Side-chain recognition between a minibinder and an SRPBCC domain protein

The target is an SRPBCC domain-containing protein from Cytophagales, possibly one domain of a longer chain. All structures and binding effects here come from computed models of the complex, not from measurement.

Target sequence: MQSASQTKESVLTLTRQYDYPAEAVFNAFTEADALAEWWAPSDMFKVSALSLDFKPDGLFRFRMDTEEGPMWAKFTFGNIRRHDLIEFVLSFTDEKGTVTRAPFFESWPLEIFVRVTLEEEGGKTTLTLESSPFNATQQELDTFQQNKDSFRQGTEASLQRLEKILAR

Starting design: SNEGKTDEEIIREIFEHFDRRMAQAEKEPGRGYIIPILFYFFRRAVSENVRSPEKRAEQLRRLDELEREVQ

This is the structural model for those sequences.
């Protein structure tokens, strides 16, 4: 586990409040079509689930379609505590699910660790999302830091789309 | 399809599409994440569809220069 070795500089932290209980927010990760729909960073992408095995060491495999073509990616789940914690590693993949480098950004970290925590108070949930490079080289850490604001904006867009899933 | 098109026509179509998509991306939250994805796909479009090696290399250099301008 690399969580204790992360520097403050290499960690992206986002917090968002939802007017829904933690169970509802948590369940948006457990249904393949819902997760694919909200994870998208913008309307320029259509994200489609290929498979979801929501458990430690399980995979969420998905594709992201643009007008210009597809990309593939996956979550590899780590620790999960019901209604409370979801950890996973993000990676780009080929169509068969084998980890690849980001096709558009050679020095982007191969893997990004994500920790999602949910804290409920008064029927409302605060979601905290922490992202950091996982087992990254120094060049990959530098690239992550240089592009952190863009990654933040894409992640914020996904969390905004989660609101739409919850409001259904 | 590109059947019957000159490289000049192919290049024009690629860059007309590119300009439209870049304009869309500039309006998006997280455009700094989206723009590299677009450059990836448009480099691929040039590589796969422009037939002359010399023209292909020229257009790939053009994309490299454009990407440096937005960074």
């Amino acid at each position: 586990m690399q969580s204790a070795s992360q520097t403050k500089e290499s960690v992206l932290t986002l917090t968002r409040q939802y007017d829904y209980p933690a169970e509802a927010v948590f369940n948006a990760f457990t249904e393949a079509d819902a997760l694919a729909e909200w994870w998208a960073p913008s309307d320029m992408f259509k994200v489609s689930a290929l498979s979801l095995d929501f458990k430690p060491d399980g995979l969420f495999r998905f594709r992201m379609d643009t007008e210009e073509g597809p990309m593939w990616a996956k979550f590899t789940f780590g620790n999960i505590r019901r209604h409370d914690l979801i950890e996973f590693v993000l990676s780009f993949t080929d169509e068969k699910g084998t980890v690849t480098r980001a096709p558009f950004f050679e020095s982007w970290p191969l893997e990004i660790f994500v920790r999602v925590t949910l804290e409920e108070e008064g029927g409302k949930t605060t979601l905290t999302l922490e992202s950091s490079p996982f087992n990254a080289t120094q060049q990959e850490l530098d690239t992550f830091q240089q592009n952190k604001d863009s990654f933040r904006q894409g992640t914020e867009a996904s969390l905004q789309r989660l609101e739409k899933i919850l409001a259904r | 399809s590109n059947e019957g098109k000159t490289d000049e026509e192919i290049i024009r179509e690629i860059f007309e599409h590119f300009d439209r998509r870049m304009a869309q991306a500039e309006k998006e939250p997280g455009r700094g994440y989206i723009i590299p994805i677009l450059f990836y796909f448009f480099r691929r479009a040039v590589s796969e569809n422009v037939r002359s090696p010399e023209k292909r290399a020229e257009q790939l250099r053009r994309l490299d220069e454009l990407e440096r301008e937005v960074q």

The 71-residue binder meets the target with two helices and their connecting loop. On helix 1, His17, Arg20 and Arg21 face the target's acidic Glu67 and Glu68, while Gln24 and Ala25 rest on its Met44. Helix 2 lays Tyr33, Ile34, Pro36, Ile37, Tyr40 and Phe41 across a largely nonpolar surface that includes target Phe45, Met71 and Phe104. Each round edits the parent, meaning the best binder so far.

Round 1. The edits are alanine in place of Glu26 and proline in place of Tyr40. Their predicted effect is to reduce binding greatly, and no reliable pose emerges. Glu26 has no steady contact, but Tyr40 lies against target Pro103 and Phe104. Proline removes that aromatic ring and probably distorts helix 2.

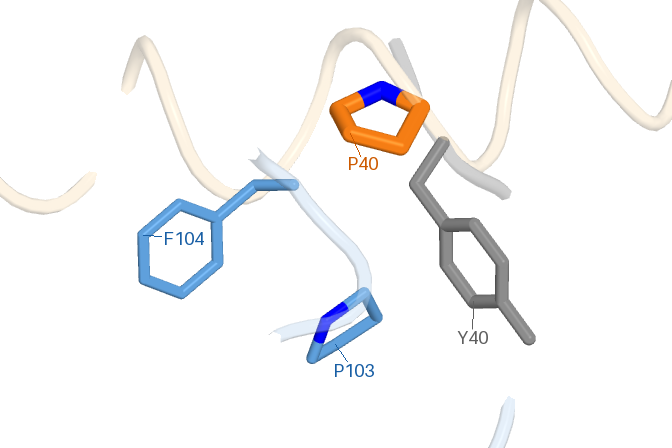
Proline in place of Tyr40 beside target Pro103 and Phe104, with the old side chain gray, the new one orange and target residues blue. Each close-up shows one of several predicted models, with close polar atoms joined by dashes; some don't hold up in repeat predictions, and the text doesn't count them.

Round 2. With asparagine in place of Pro29 and aspartate in place of Tyr40, predicted affinity falls steeply and the pose is uncertain. Pro29 only grazes target Gln153, though it may stiffen the binder's loop. Aspartate is short and charged, a poor match for the nonpolar rings that Tyr40 covers.

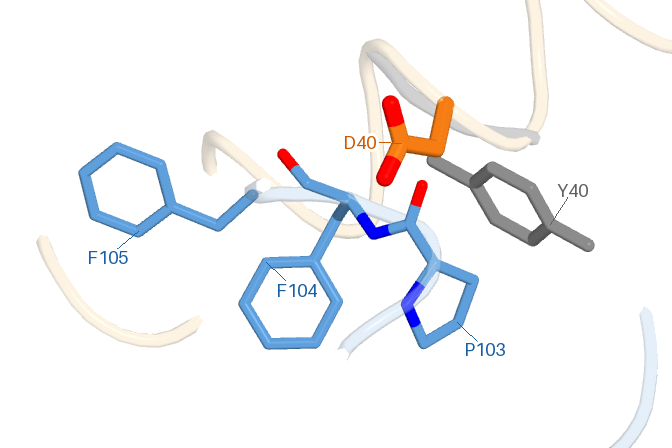
Aspartate in place of Tyr40, overlaid on the parent's pose, near target Pro103, Phe104 and Phe105.

Round 3. Leucine in place of Arg21 and lysine in place of Phe42 bring a large loss in computed affinity, with no dependable placement. Arg21 forms salt bridges to target Glu67 and Glu68, which leucine cannot do. Lysine might complement Glu68, but it gives up the ring that Phe42 sets against that residue.

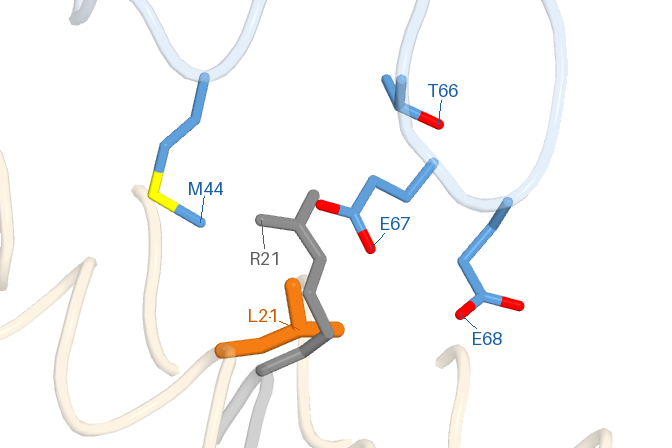
Leucine in place of Arg21 near target Glu67 and Glu68.

Round 4. Arginine in place of Ala25 and methionine in place of Leu38 sharply reduce predicted binding, leaving the pose unresolved. Ala25 sits against target Met44, where a long side chain may not fit. Leu38 has only marginal contact with target Met44 and Glu68.

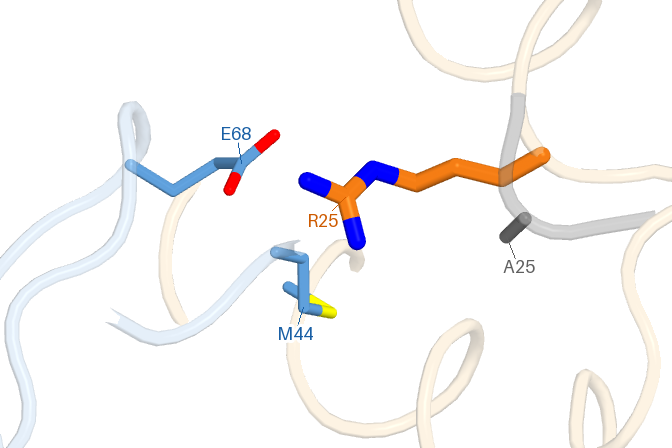
Arginine in place of Ala25 near target Met44 and Glu68.

Round 5. For tyrosine in place of Glu28 and glutamine in place of Phe41, modelled affinity drops far, and no convincing pose appears. In the parent, Glu28 touches target Met44 and Phe41 covers target Glu68, Gly69 and Met71. A flexible amide probably replaces that flat ring poorly.

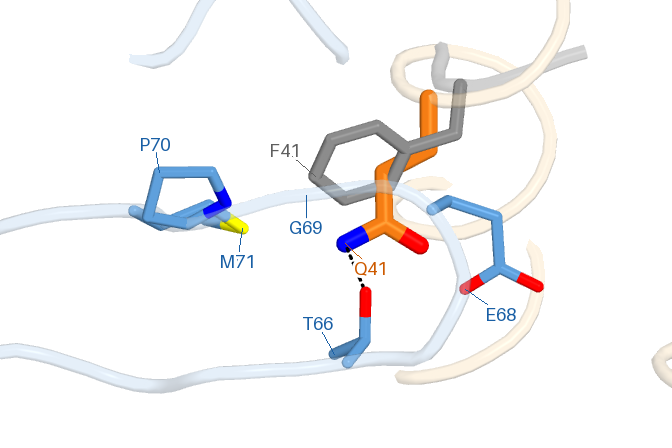
Glutamine in place of Phe41 near target Glu68, Gly69 and Met71.

Round 6. The variant with alanine in place of Arg31 and arginine in place of Phe41 shows a large predicted loss and cannot be placed reliably. Arg31 merely brushes target Gln153. The loss of the ring at binder position 41 is the likelier cause, despite arginine's possible attraction to target Glu68.

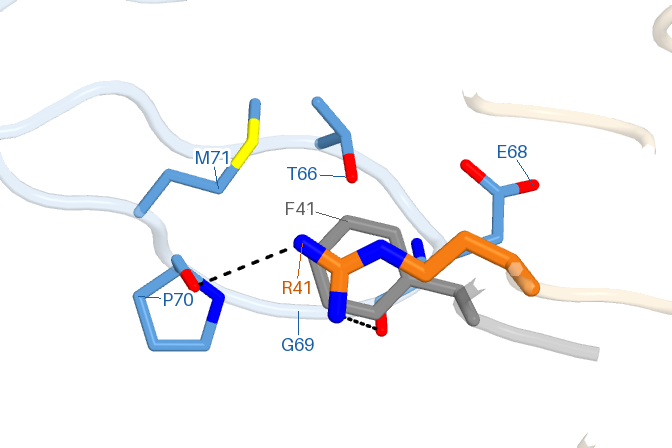
Arginine in place of Phe41 near target Glu68, Gly69 and Met71.

Round 7. Glutamate in place of Ala25 and tyrosine in place of Phe42 greatly weaken predicted binding, and the pose is undetermined. Glutamate brings bulk and charge to the contact with target Met44. Tyrosine adds only a hydroxyl to the ring beside target Glu68, but its effect cannot be separated.

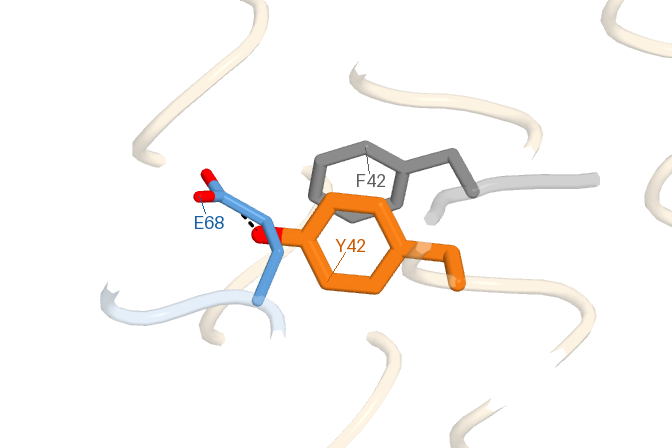
Tyrosine in place of Phe42 beside target Glu68.

Round 8. With valine in place of Ile37 and tryptophan in place of Phe41, predicted affinity rises. The smaller valine keeps isoleucine's partners, target Phe45, Met71 and Phe104. Tryptophan still covers target Glu68 and Gly69 but trades Met71 for Pro70, a residue well suited to aromatic stacking.

Elsewhere, binder Gly32 gains backbone hydrogen bonds to target Ser150 and Gln153, Glu28 moves from target Met44 to Ser42, and Arg21 stops packing on target Glu68 while keeping the salt bridge. The binder seems to settle differently as a whole. Both edits pass into the new parent.

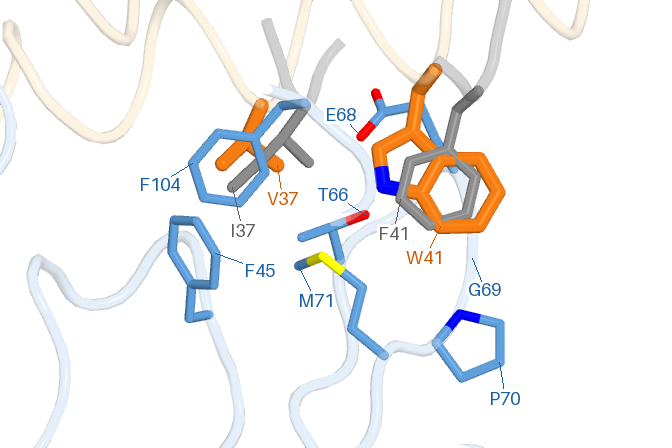
Valine in place of Ile37 and tryptophan in place of Phe41, with target Phe45, Glu68, Pro70, Met71 and Phe104.

Round 9. Arginine in place of His17 and phenylalanine in place of Trp41 give a loss in computed affinity. His17 hydrogen-bonds to target Glu67 and Glu68, whereas arginine, despite its charge, finds no steady partner. Phenylalanine returns from target Pro70 to Met71, and the hydrogen bonds of binder Gly32 disappear. This suggests that tryptophan supports the new seating, although the edit at His17 may share the blame.

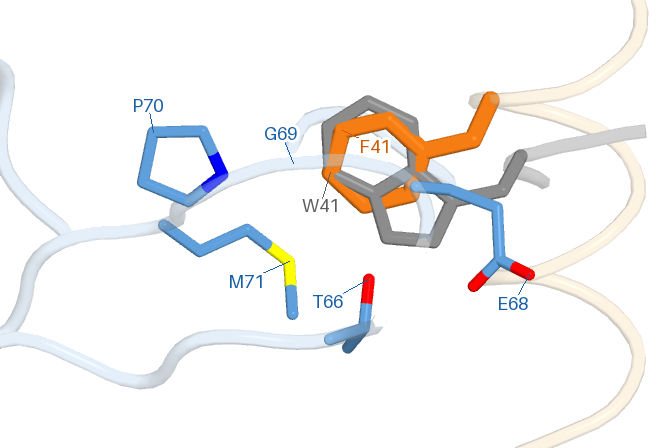
Phenylalanine in place of Trp41 near target Glu68, Pro70 and Met71.

Round 10. Serine in place of Glu28 and histidine in place of Tyr40 reduce predicted binding by a wide margin. Serine scarcely reaches target Ser42, on which Glu28 rests. Histidine keeps tyrosine's partners and adds a hydrogen bond to the backbone of target Pro103, but binder Ile34 and Pro36 lose target Pro41 and Phe105, respectively. Looser packing may outweigh the added bond.

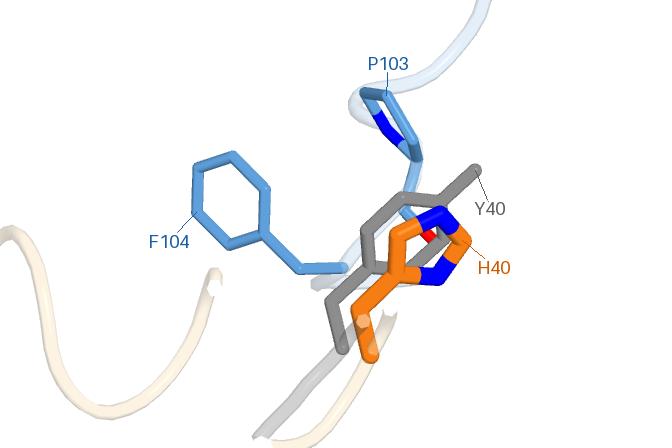
Histidine in place of Tyr40 beside target Pro103 and Phe104.

Round 11. For lysine in place of Arg21 and tyrosine in place of Leu38, expected affinity falls a long way. Lysine bridges only to target Glu67, where arginine's broad guanidinium also engages Glu68. Tyrosine gains contact with target Met44, Thr66 and Glu68, yet binder Tyr33 loses target Gly154 and Pro36 loses target Phe105. The added bulk may displace helix 2.

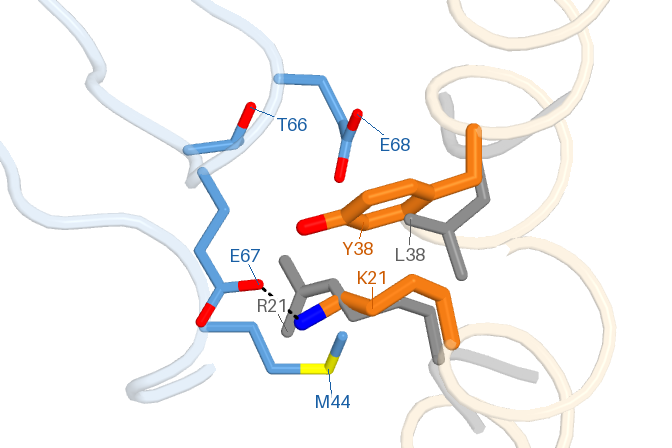
Lysine in place of Arg21 and tyrosine in place of Leu38, with target Met44, Thr66, Glu67 and Glu68.

Round 12. Asparagine in place of Arg21 and valine in place of Ala25 yield a large predicted loss, without a credible pose. Neutral asparagine cannot form the salt bridges to target Glu67 and Glu68. Branched valine favors a helix less than alanine does and may crowd target Met44.

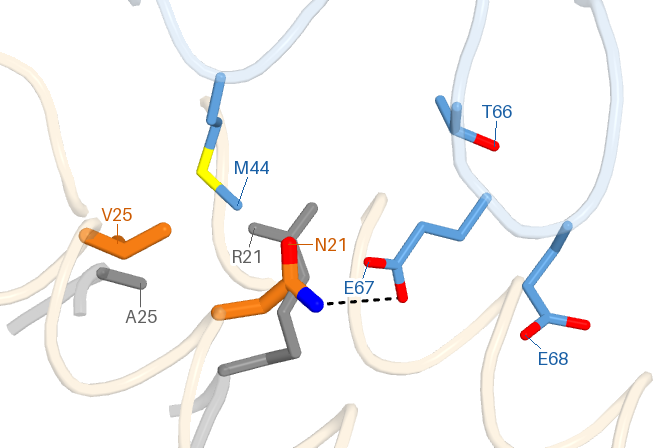
Asparagine in place of Arg21 and valine in place of Ala25, with target Met44, Glu67 and Glu68.

Round 13. Threonine in place of Arg21 and tyrosine in place of Pro29 cut modelled binding severely, and the placement is unreliable. Threonine lacks the reach and charge to pair with the target's glutamates. Pro29 only skims target Gln153, Ala157 and Gln160, so any cost there may lie in loop shape.

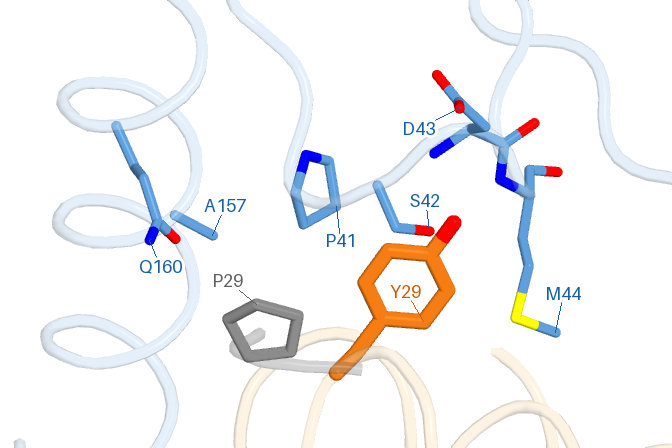
Tyrosine in place of Pro29, overlaid on the parent's pose, near target Pro41, Ala157 and Gln160.

Round 14. With tyrosine in place of Glu28 and glutamate in place of Tyr40, predicted affinity falls sharply and no pose is trustworthy. A bulky ring replaces the side chain lying on target Ser42. Glutamate, like aspartate earlier, offers charge where target Pro103 and Phe104 present nonpolar surface.

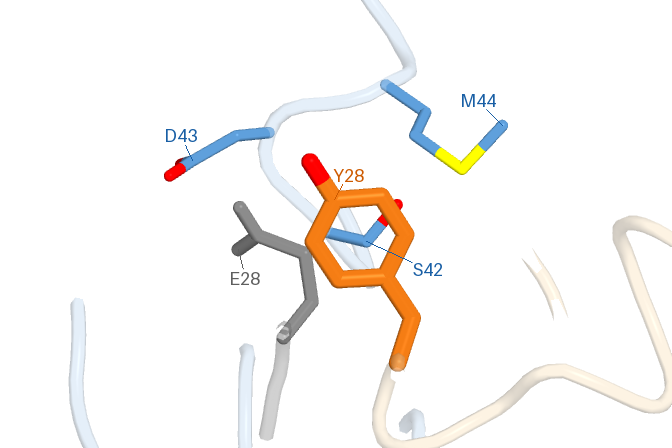
Tyrosine in place of Glu28 near target Ser42, Asp43 and Met44.

Round 15. Glutamate in place of Gln24 and alanine in place of Gly30 produce a gain in computed affinity. Glycine hardly meets the target, whereas alanine's methyl group packs against target Pro41 and Gln153. Glutamate keeps the contact with target Met44 but brings a like charge near target Glu67, so alanine is the more plausible source of the gain.

Binder Arg31 gains a backbone hydrogen bond to target Gln153, and Arg21 packs on target Glu68 again, while Ile34 and Tyr40 release target Pro41 and Phe104, respectively. Both edits are carried forward.

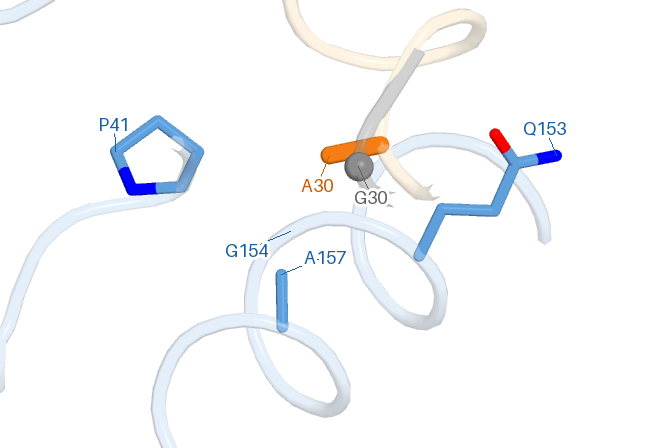
Alanine in place of Gly30 among target Pro41, Gln153, Gly154 and Ala157.

Round 16. Glutamate in place of Ala25 and histidine in place of Tyr33 greatly reduce predicted binding, with no clear pose. Tyr33 nestles among target Pro41, Phe45, Phe104 and Gly154, a site that the smaller, more polar histidine probably fills poorly. Glutamate may again crowd target Met44.

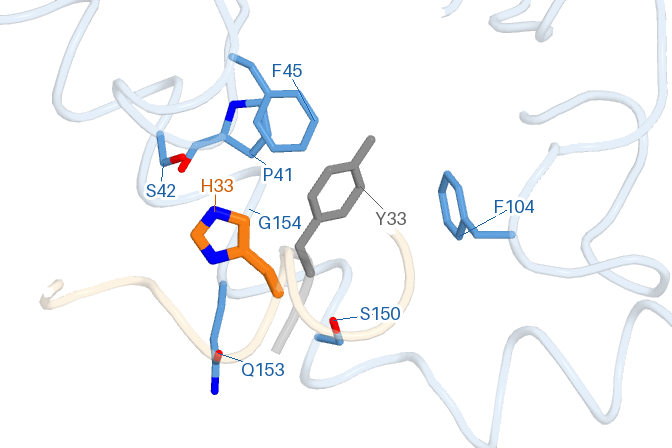
Histidine in place of Tyr33 among target Pro41, Phe45, Phe104 and Gly154.

Round 17. For glycine in place of Arg21 and threonine in place of Glu28, modelled affinity drops steeply and the pose remains in doubt. Glycine removes both salt bridges to target Glu67 and Glu68 and may loosen helix 1. Threonine shortens the side chain that reaches target Ser42.

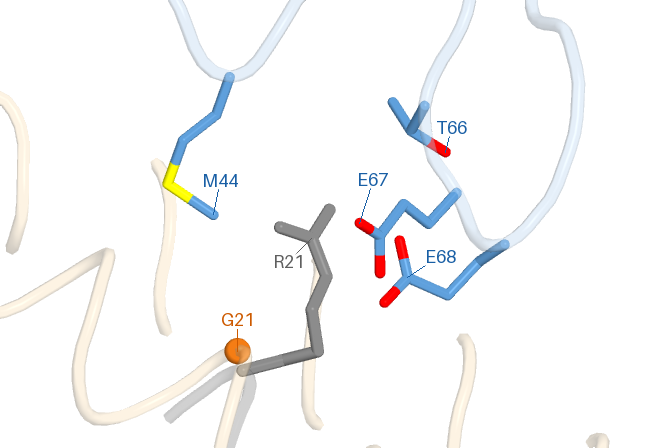
Glycine in place of Arg21 near target Glu67 and Glu68.

Round 18. Proline in place of Ala25 and methionine in place of Tyr33 give a large loss in predicted affinity. Proline loses steady contact with target Met44, and methionine leaves tyrosine's partners for target Trp108, Ser150 and Phe151. Binder Tyr40 regains target Phe104, but Glu24, Glu28 and Ala30 all lose packing, as though the end of helix 1 and the loop have lifted away.

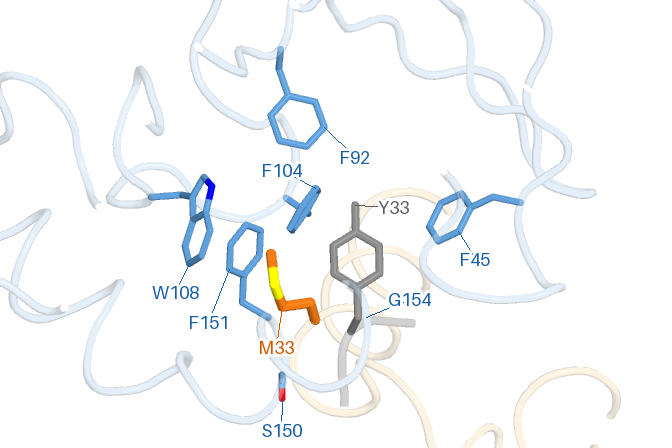
Methionine in place of Tyr33 near target Phe45, Trp108, Ser150 and Phe151.

The best design is the product of round 15, carrying Glu24, Ala30, Val37 and Trp41. It has a confidently modelled interface and is predicted to bind far better than the starting design.

Final design: SNEGKTDEEIIREIFEHFDRRMAEAEKEPARGYIIPVLFYWFRRAVSENVRSPEKRAEQLRRLDELEREVQ

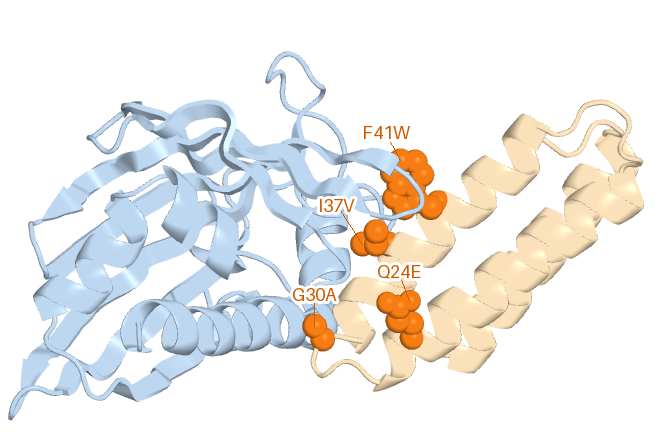
The final complex, with the target pale blue, the binder pale orange and side chains that differ from the start as orange spheres.

Because every round pairs two edits, preferences at single positions remain inferences. Opposite target Glu67 and Glu68, the predictions favor the binder's His17, Arg20 and Arg21, with arginine's double salt bridge preferred even to lysine's single one. On helix 2 they favor a nonpolar face: Tyr33, Ile34, Pro36 and Val37 around target Phe45 and Phe104, Tyr40 on target Pro103, and the broad ring of Trp41 over target Gly69 and Pro70.

Close approaches appear to need small side chains, with Ala25 against target Met44 and Ala30 against target Pro41 and Gln153. Beside Ala30, the backbone of binder Arg31 and Gly32 supplies hydrogen bonds to the target helix bearing Ser150 and Gln153. The predictions argue against replacing Arg21, enlarging Ala25, putting proline into these helical contacts, or exchanging the aromatic residues at binder positions 33, 40 and 41 for smaller, more polar or charged ones.